Interviewer: What is the target, and where does the binder sit?

Designer: It is subunit IIA of a galactitol-specific PTS transporter from Bacillota. A 67-residue minibinder lays two helices across a patch rich in methionine and other nonpolar side chains, bordered by charged ones. Every structure and outcome here is computed, not measured.

Interviewer: The target sequence is MIKDKNQLFEHGLIFQEDFTNLDQAFEIMADKLFKLGLTKEHYLESIKEREKNYPTGIDLSVIEKDFPNVAIPHTESEYCNATKVILVKLQNEINVKNMMDSDSELKVKYLFMILNKAGEEQANILANIMDFVTNKNNINSLEKAETIEELYNVVKNN

The starting binder is DKIDIRIIKILKLFVIFIEALEEFLKDYIKDGNNKINVEEVIKQIKKFLSKFFKKVIKILEKEDEDQ

Here is the predicted structure of the unmutated complex.
């Protein structure tokens, strides 16, 4: 079953945060997701290790130099209780290693954390995220949004 | 034009391909001599793909300049 665009982002899974670095982002977000019942024990350890070995930073400046970079952190389905995408808008950019070149870092402004309980539809989830973040109107609207409600309205209208 | 749809499509395909490659190779075969490191093999493949991607972008940008 293909999930439609307004099902990709749920209102309660949109966050605005100010993290010092990616490790802090993982620690705080993993705690939130666990309290929401969306992840299993050891999710934090797993997502940190996966990101270390398989970085998820995406350089969107290749599309337009003013586009913010994003990351798509995710881990194995065995640590997930749901299939959801979590949007985190970062007030200050953090360093994330480039997916295509782990020797370089990107300053990232948005995290799209992927939970995938079944392990299925991963390519479709990625395609939908990529369609979203490469759309200039979506990027402009995300950048202008100052509240969780405004962020949700960006993803809802797409 | 300011945003090149060709670059968007190529970037999207590379992201999907890299993630699929990582998932396929994570079920790696451990050998008894420790000479094969799947993470390092993936890193080298990604390095090749990154160089290829940059060349494709440069070719597309030069093509637009000639038009």
């Amino acid at each position: 079953m293909i999930k439609d665009k307004n099902q990709l982002f749920e209102h309660g899974l949109i966050f605005q945060e100010d993290f010092t670095n990616l490790d802090q982002a993982f620690e705080i977000m993993a705690d939130k997701l666990f309290k929401l019942g969306l992840t299993k024990e050891h999710y934090l350890e797993s997502i940190k290790e996966r990101e270390k070995n398989y970085p998820t930073g995406i350089d969107l400046s290749v599309i337009e130099k003013d586009f913010p970079n994003v990351a798509i952190p995710h881990t194995e389905s065995e640590y997930c209780n749901a299939t959801k995408v979590i949007l985190v808008k970062l007030q200050n950019e953090i360093n994330v290693k480039n997916m295509m070149d782990s020797d370089s870092e990107l300053k990232v402004k948005y995290l799209f954390m992927i939970l995938n309980k079944a392990g299925e539809e991963q390519a479709n989830i990625l395609a939908n995220i990529m369609d979203f973040v490469t759309n200039k109107n979506n990027i402009n609207s995300l950048e202008k949004a100052e509240t969780i409600e405004e962020l949700y309205n960006v993803v809802k209208n797409n | 034009d300011k945003i090149d749809i060709r670059i968007i499509k190529i970037l999207k395909l590379f992201v999907i391909f890299i993630e699929a490659l990582e998932e396929f190779l994570k079920d790696y075969i451990k050998d008894g001599n420790n000479k094969i490191n799947v993470e390092e093999v993936i890193k080298q493949i990604k390095k090749f793909l990154s160089k290829f991607f940059k060349k494709v972008i440069k070719i597309l940008e030069k093509e637009d300049e000639d038009q």

The first trial makes I8A in helix 1 and S50Y in helix 2. What happens?

Designer: The modelled interface improves. Ala8 keeps isoleucine's contact with target Thr134 but loses Ile63 in this model. Serine touched target Met100, whereas Tyr50 also reaches Asp101. The broad ring may cover that loop better, though neither edit is tested alone. Both enter the parent sequence, the best design so far.

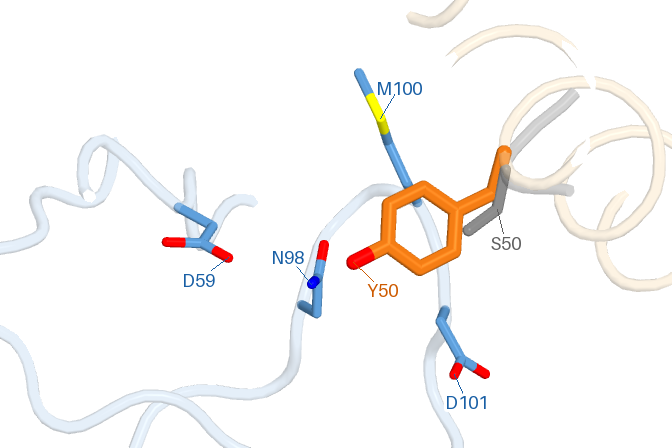
S50Y near target Met100 and Asp101, with the old side chain gray, the new one orange and target residues blue. In every panel, a dashed line is a polar contact in that particular model; the text goes by what most predictions agree on, which may be fewer bonds.

Interviewer: What about D4V and I7K, early in helix 1?

Designer: The predicted effect is positive. Valine rests against target Glu64, removing an acid that probably repelled it. Lys7 still lies against target Ile63 and trades packing on Val62 for a hydrogen bond to its backbone. Either could help, and both carry forward.

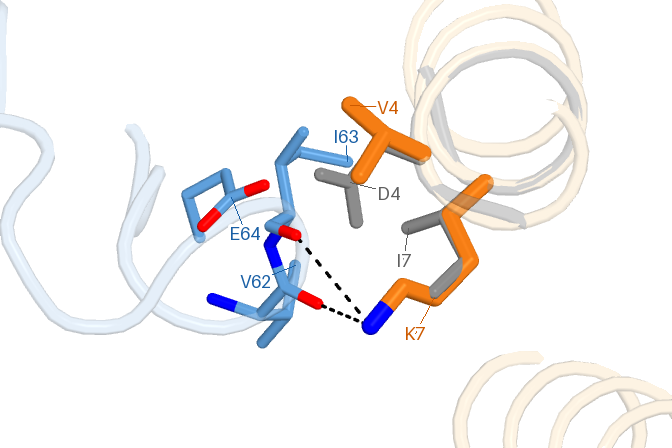
I7K and D4V beside target Val62, Ile63 and Glu64.

Interviewer: And F14A with F53A, one on each helix?

Designer: The modelled interface deteriorates. Both rings pressed on target Met100, and Phe53 also on Val62. Ala14 only grazes Met100 and Ala53 has no lasting contact, probably leaving this greasy surface poorly covered. The parent sequence stays.

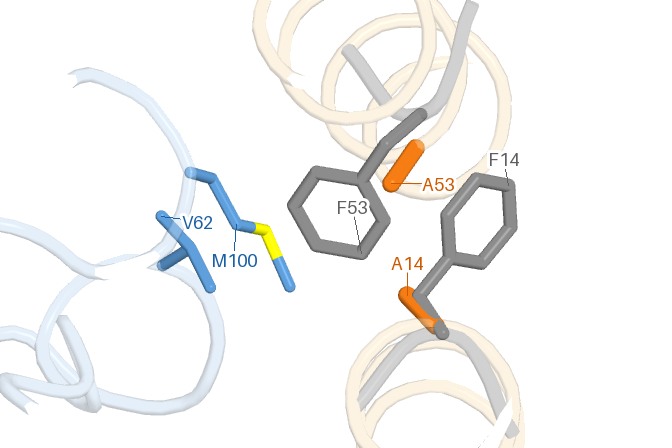
F53A and F14A near target Val62 and Met100.

Interviewer: How do A8V and F14Y fare?

Designer: The pair is predicted to be deleterious and is dropped. Val8 meets target Ile63 and Thr134, as alanine does in the parent sequence, and Tyr14 stays on Met100. These unchanged partners don't explain the result, though added bulk or a buried hydroxyl might.

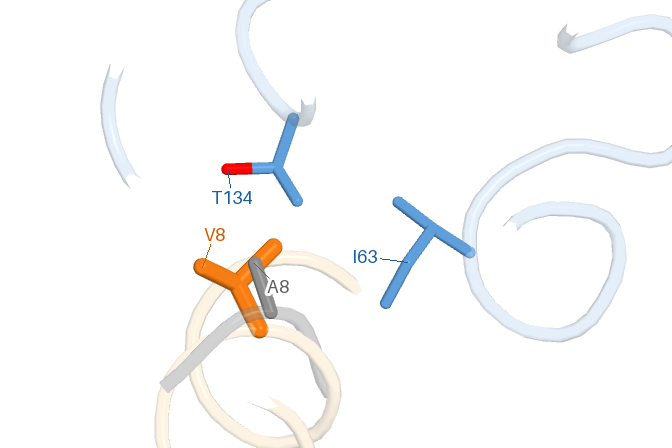
A8V beside target Ile63 and Thr134.

Interviewer: What of V15L and I16W, midway along helix 1?

Designer: The predicted effect is negative. Leu15 keeps target Ile58 and Met130 but loses Met99. Ile16 sat against target Leu126 and Ala127, while tryptophan merely brushes Ala123 and Leu126. Larger side chains seem to fit poorly here, and neither is kept.

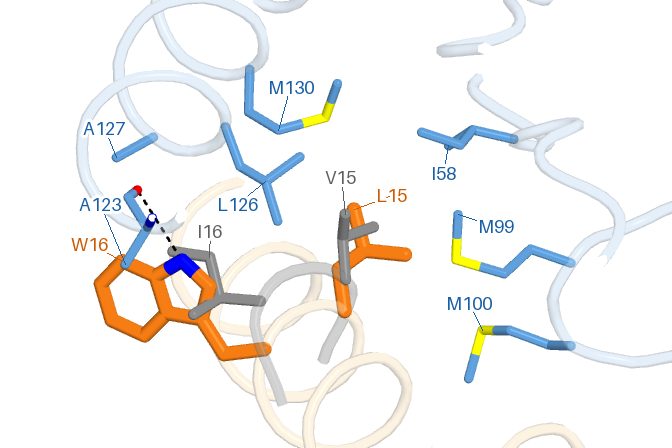
V15L and I16W near target Met99, Leu126 and Met130.

Interviewer: And V4I with E19D?

Designer: They are predicted to be neutral, so the parent sequence stands. Ile4 only skims target Glu64. Asp19 preserves glutamate's hydrogen bond to target His74 and contact with Leu126, and adds a salt bridge to Arg50, without net gain for the pair.

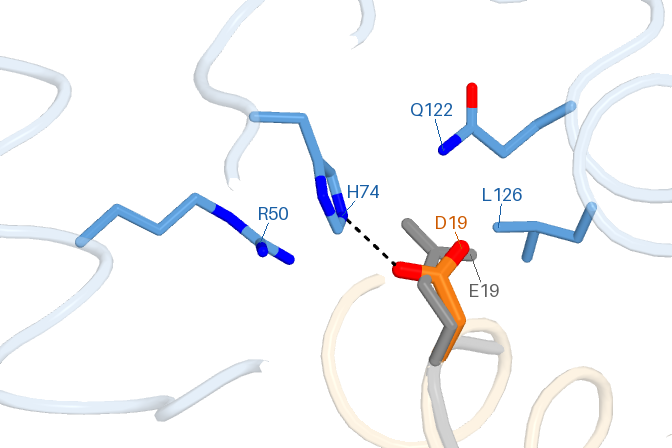
E19D among target Arg50, His74 and Leu126.

Interviewer: What do V38T and F52A do in helix 2?

Designer: The modelled interface is essentially unchanged, and neither is adopted. Val38 scarcely reached target Tyr54, threonine makes no stable contact, and position 52 lacks one either way.

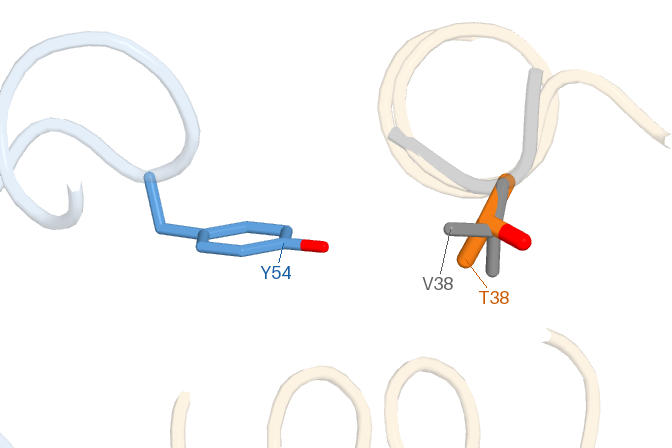
V38T near target Tyr54.

Interviewer: How about E22M with V38M?

Designer: The modelled interface deteriorates, so both are discarded. In helix 1, Met22 still leans on target Tyr54 but cannot make glutamate's salt bridge to Arg50. Since Met38 lies clear of the target, the lost charge is the likelier cause.

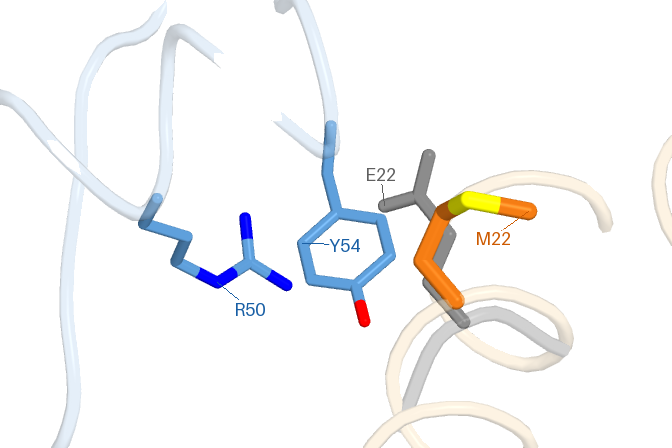
E22M beside target Arg50 and Tyr54.

Interviewer: And E23W with E39S?

Designer: This trial is predicted to be neutral, leaving the parent sequence alone. Glu23 paired with target Arg50 but sat near the like-charged Glu76. Tryptophan lies against both, perhaps giving up attraction and repulsion together. Ser39, in helix 2, keeps glutamate's contacts with target Asn53 and Tyr54.

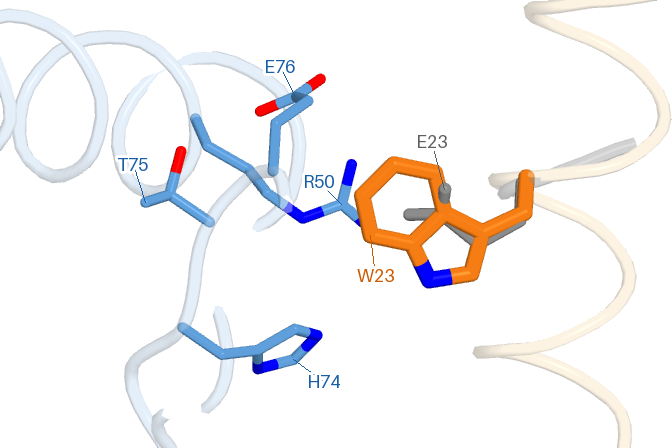
E23W near target Arg50 and Glu76.

Interviewer: What follows from E19L and E23K?

Designer: The predicted effect is negligible, and neither carries forward. Leu19 gives up the hydrogen bond to target His74 but keeps Leu126 and gains Met99, so nonpolar packing may compensate. Lys23 loses the bridge to target Arg50 and finds no regular partner.

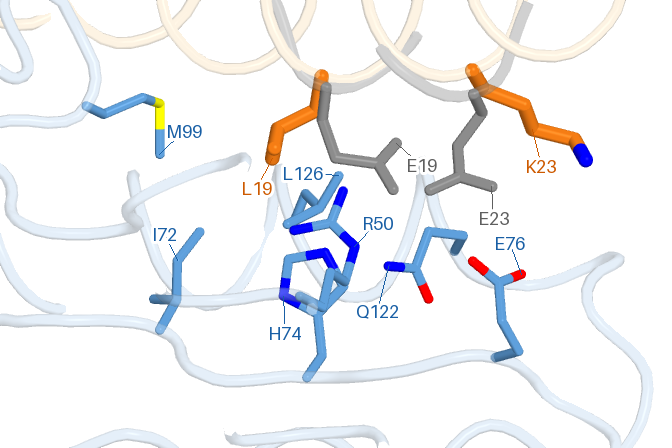
E19L and E23K near target Arg50, His74, Met99 and Leu126.

Interviewer: What about E23Y with Y50V?

Designer: They are predicted to be deleterious and are set aside. Tyr23 loses the salt bridge to target Arg50, and Val50 holds target Met100 but no longer reaches Asp101. Position 23 has tolerated losing that bridge, which points toward the missing ring at binder position 50.

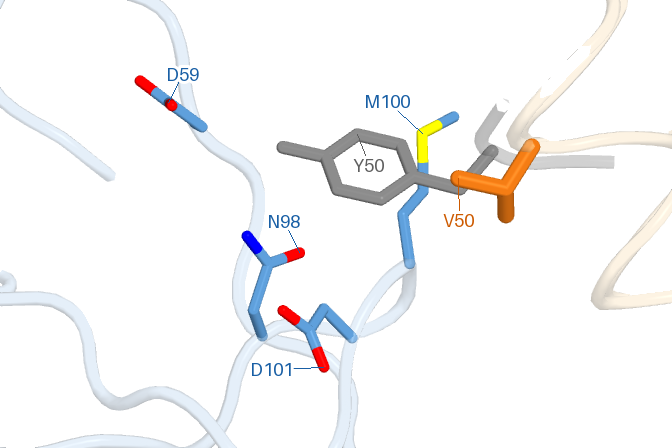
Y50V beside target Met100 and Asp101.

Interviewer: And V4I with N33G?

Designer: The modelled interface holds level, and the parent sequence remains. Ile4 again touches target Glu64 more lightly than valine did. Binder position 33 is in a loop, where neither asparagine nor glycine engages the target.

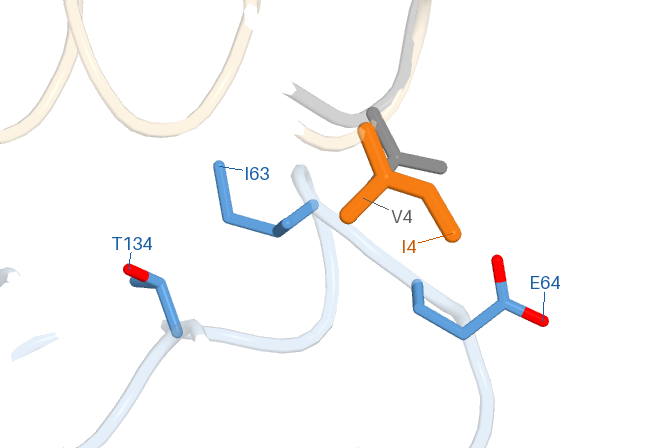
V4I near target Ile63, Glu64 and Thr134.

Interviewer: How does E23W do alongside Y50I?

Designer: The predicted effect is strongly negative, and both are dropped. Trp23 again replaces the salt bridge with packing around target Arg50 and Glu76. Ile50 retains target Met100 but loses Asp101. E23W appeared in a neutral pair, so Y50I is the main suspect: a short, branched side chain may not substitute for tyrosine's flat ring.

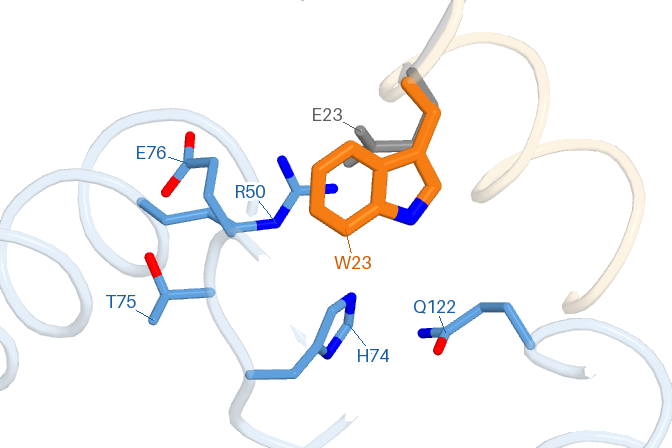
E23W near target Arg50, Thr75 and Glu76.

Interviewer: What of A8I with L11Y?

Designer: The modelled interface deteriorates, so neither stays. Ile8 has alanine's partners. Tyr11 keeps leucine's contacts with target Ile58, Ile63 and Met130, adding Val62 and a hydrogen bond to the Asp59 backbone. However, binder Lys7 loses target Ile63 and binder Val15 loses Ile58, suggesting that extra bulk displaces neighbours.

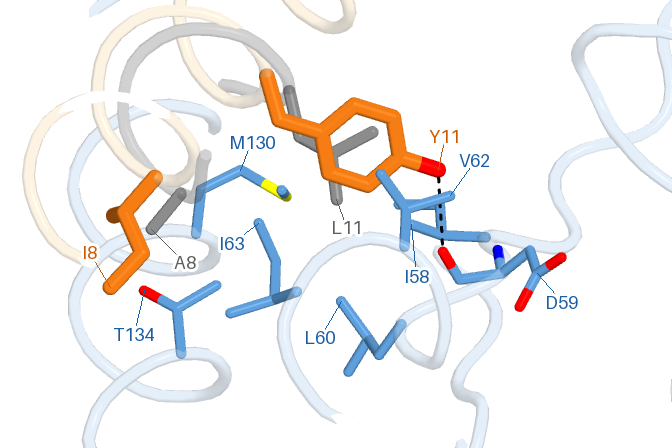
L11Y and A8I among target Ile58, Asp59, Ile63 and Met130.

Interviewer: And E22L with K26R, late in helix 1?

Designer: This pair is predicted to be deleterious and is not kept. Arg26 reproduces lysine's contacts, including the salt bridge to target Glu76. Leu22 stays on target Tyr54, but neither it nor binder Glu23 now bridges to Arg50, which plausibly accounts for the decline.

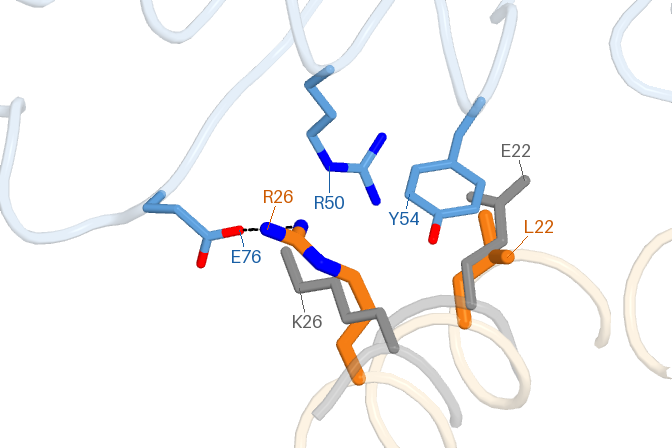
K26R and E22L beside target Arg50, Tyr54 and Glu76.

Interviewer: What about E22A and K26L at those same positions?

Designer: The predicted effect is again negative, and the parent sequence stands. Both still touch target Tyr54, but Ala22 loses the bridge to Arg50 and Leu26 the bridge to Glu76. Removing lysine's positive charge from beside target Arg50 apparently does not make up for that.

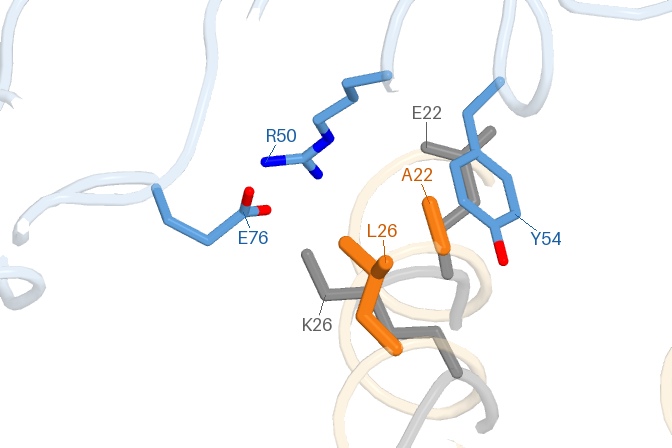
K26L and E22A beside target Arg50, Tyr54 and Glu76.

Interviewer: How does E19D fare with F53P?

Designer: The modelled interface deteriorates sharply, and both are rejected. Asp19 keeps target His74 and adds Arg50, as in its neutral trial. Pro53 loses phenylalanine's contacts with target Val62 and Met100. Proline also lacks the backbone NH that a helix relies on, so it probably disturbs helix 2.

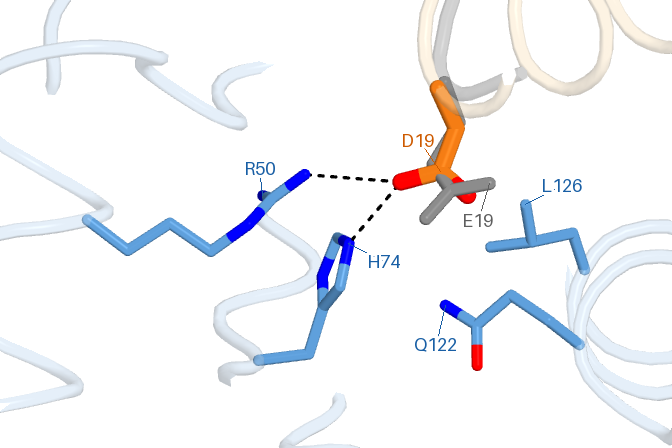
E19D among target Arg50, His74 and Leu126.

Interviewer: And K7D with L11K?

Designer: They are predicted to be severely deleterious. The binder can no longer be placed reliably, so the new contacts are unknown. Lys7 had bonded to the backbone of target Val62, and Leu11 nestled among Ile58, Ile63 and Met130. Burying a charge there is probably costly, and aspartate cannot donate lysine's hydrogen bond.

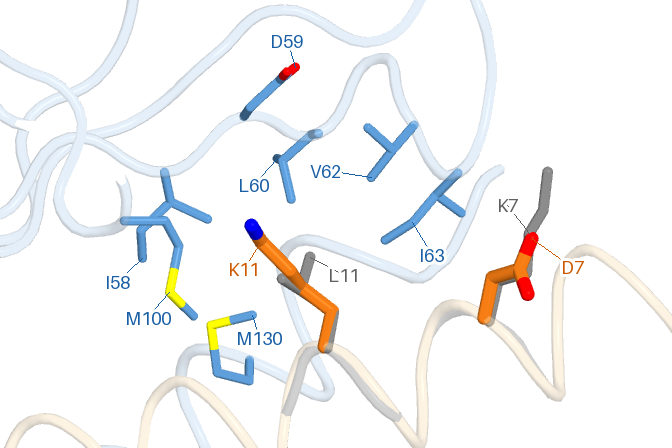
L11K and K7D near target Ile58, Val62, Ile63 and Met130.

Interviewer: Which design is best overall?

Designer: The one carrying D4V, I7K, I8A and S50Y. Its interface is confidently modelled and predicted to be far better than the starting one. Its sequence is DKIVIRKAKILKLFVIFIEALEEFLKDYIKDGNNKINVEEVIKQIKKFLYKFFKKVIKILEKEDEDQ

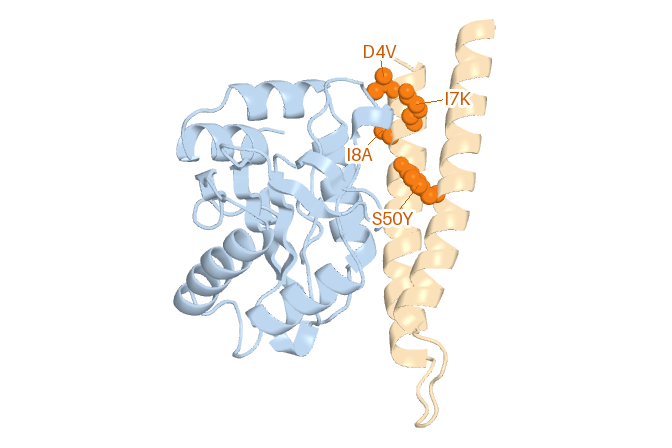
The final complex, with the target pale blue, the binder pale orange and side chains that differ from the start as orange spheres.

Interviewer: So what does this target want from a binder?

Designer: Edits came in pairs, so single-position preferences are inferences. The predictions favor a snug nonpolar core: binder Leu11, Val15 and Ile16 against target Ile58, Met130 and Leu126, with small Ala8 alongside. They favor aromatic rings at binder positions 14, 50 and 53, around target Met100. At the edges, they favor an uncharged residue 4 beside target Glu64, Lys7 reaching the backbone of target Val62, and Glu22 paired with target Arg50. Binder positions 19 and 23 are more forgiving. They disfavor extra bulk or charge in the core, stripping away those rings, losing the acid at position 22, and proline in helix 2.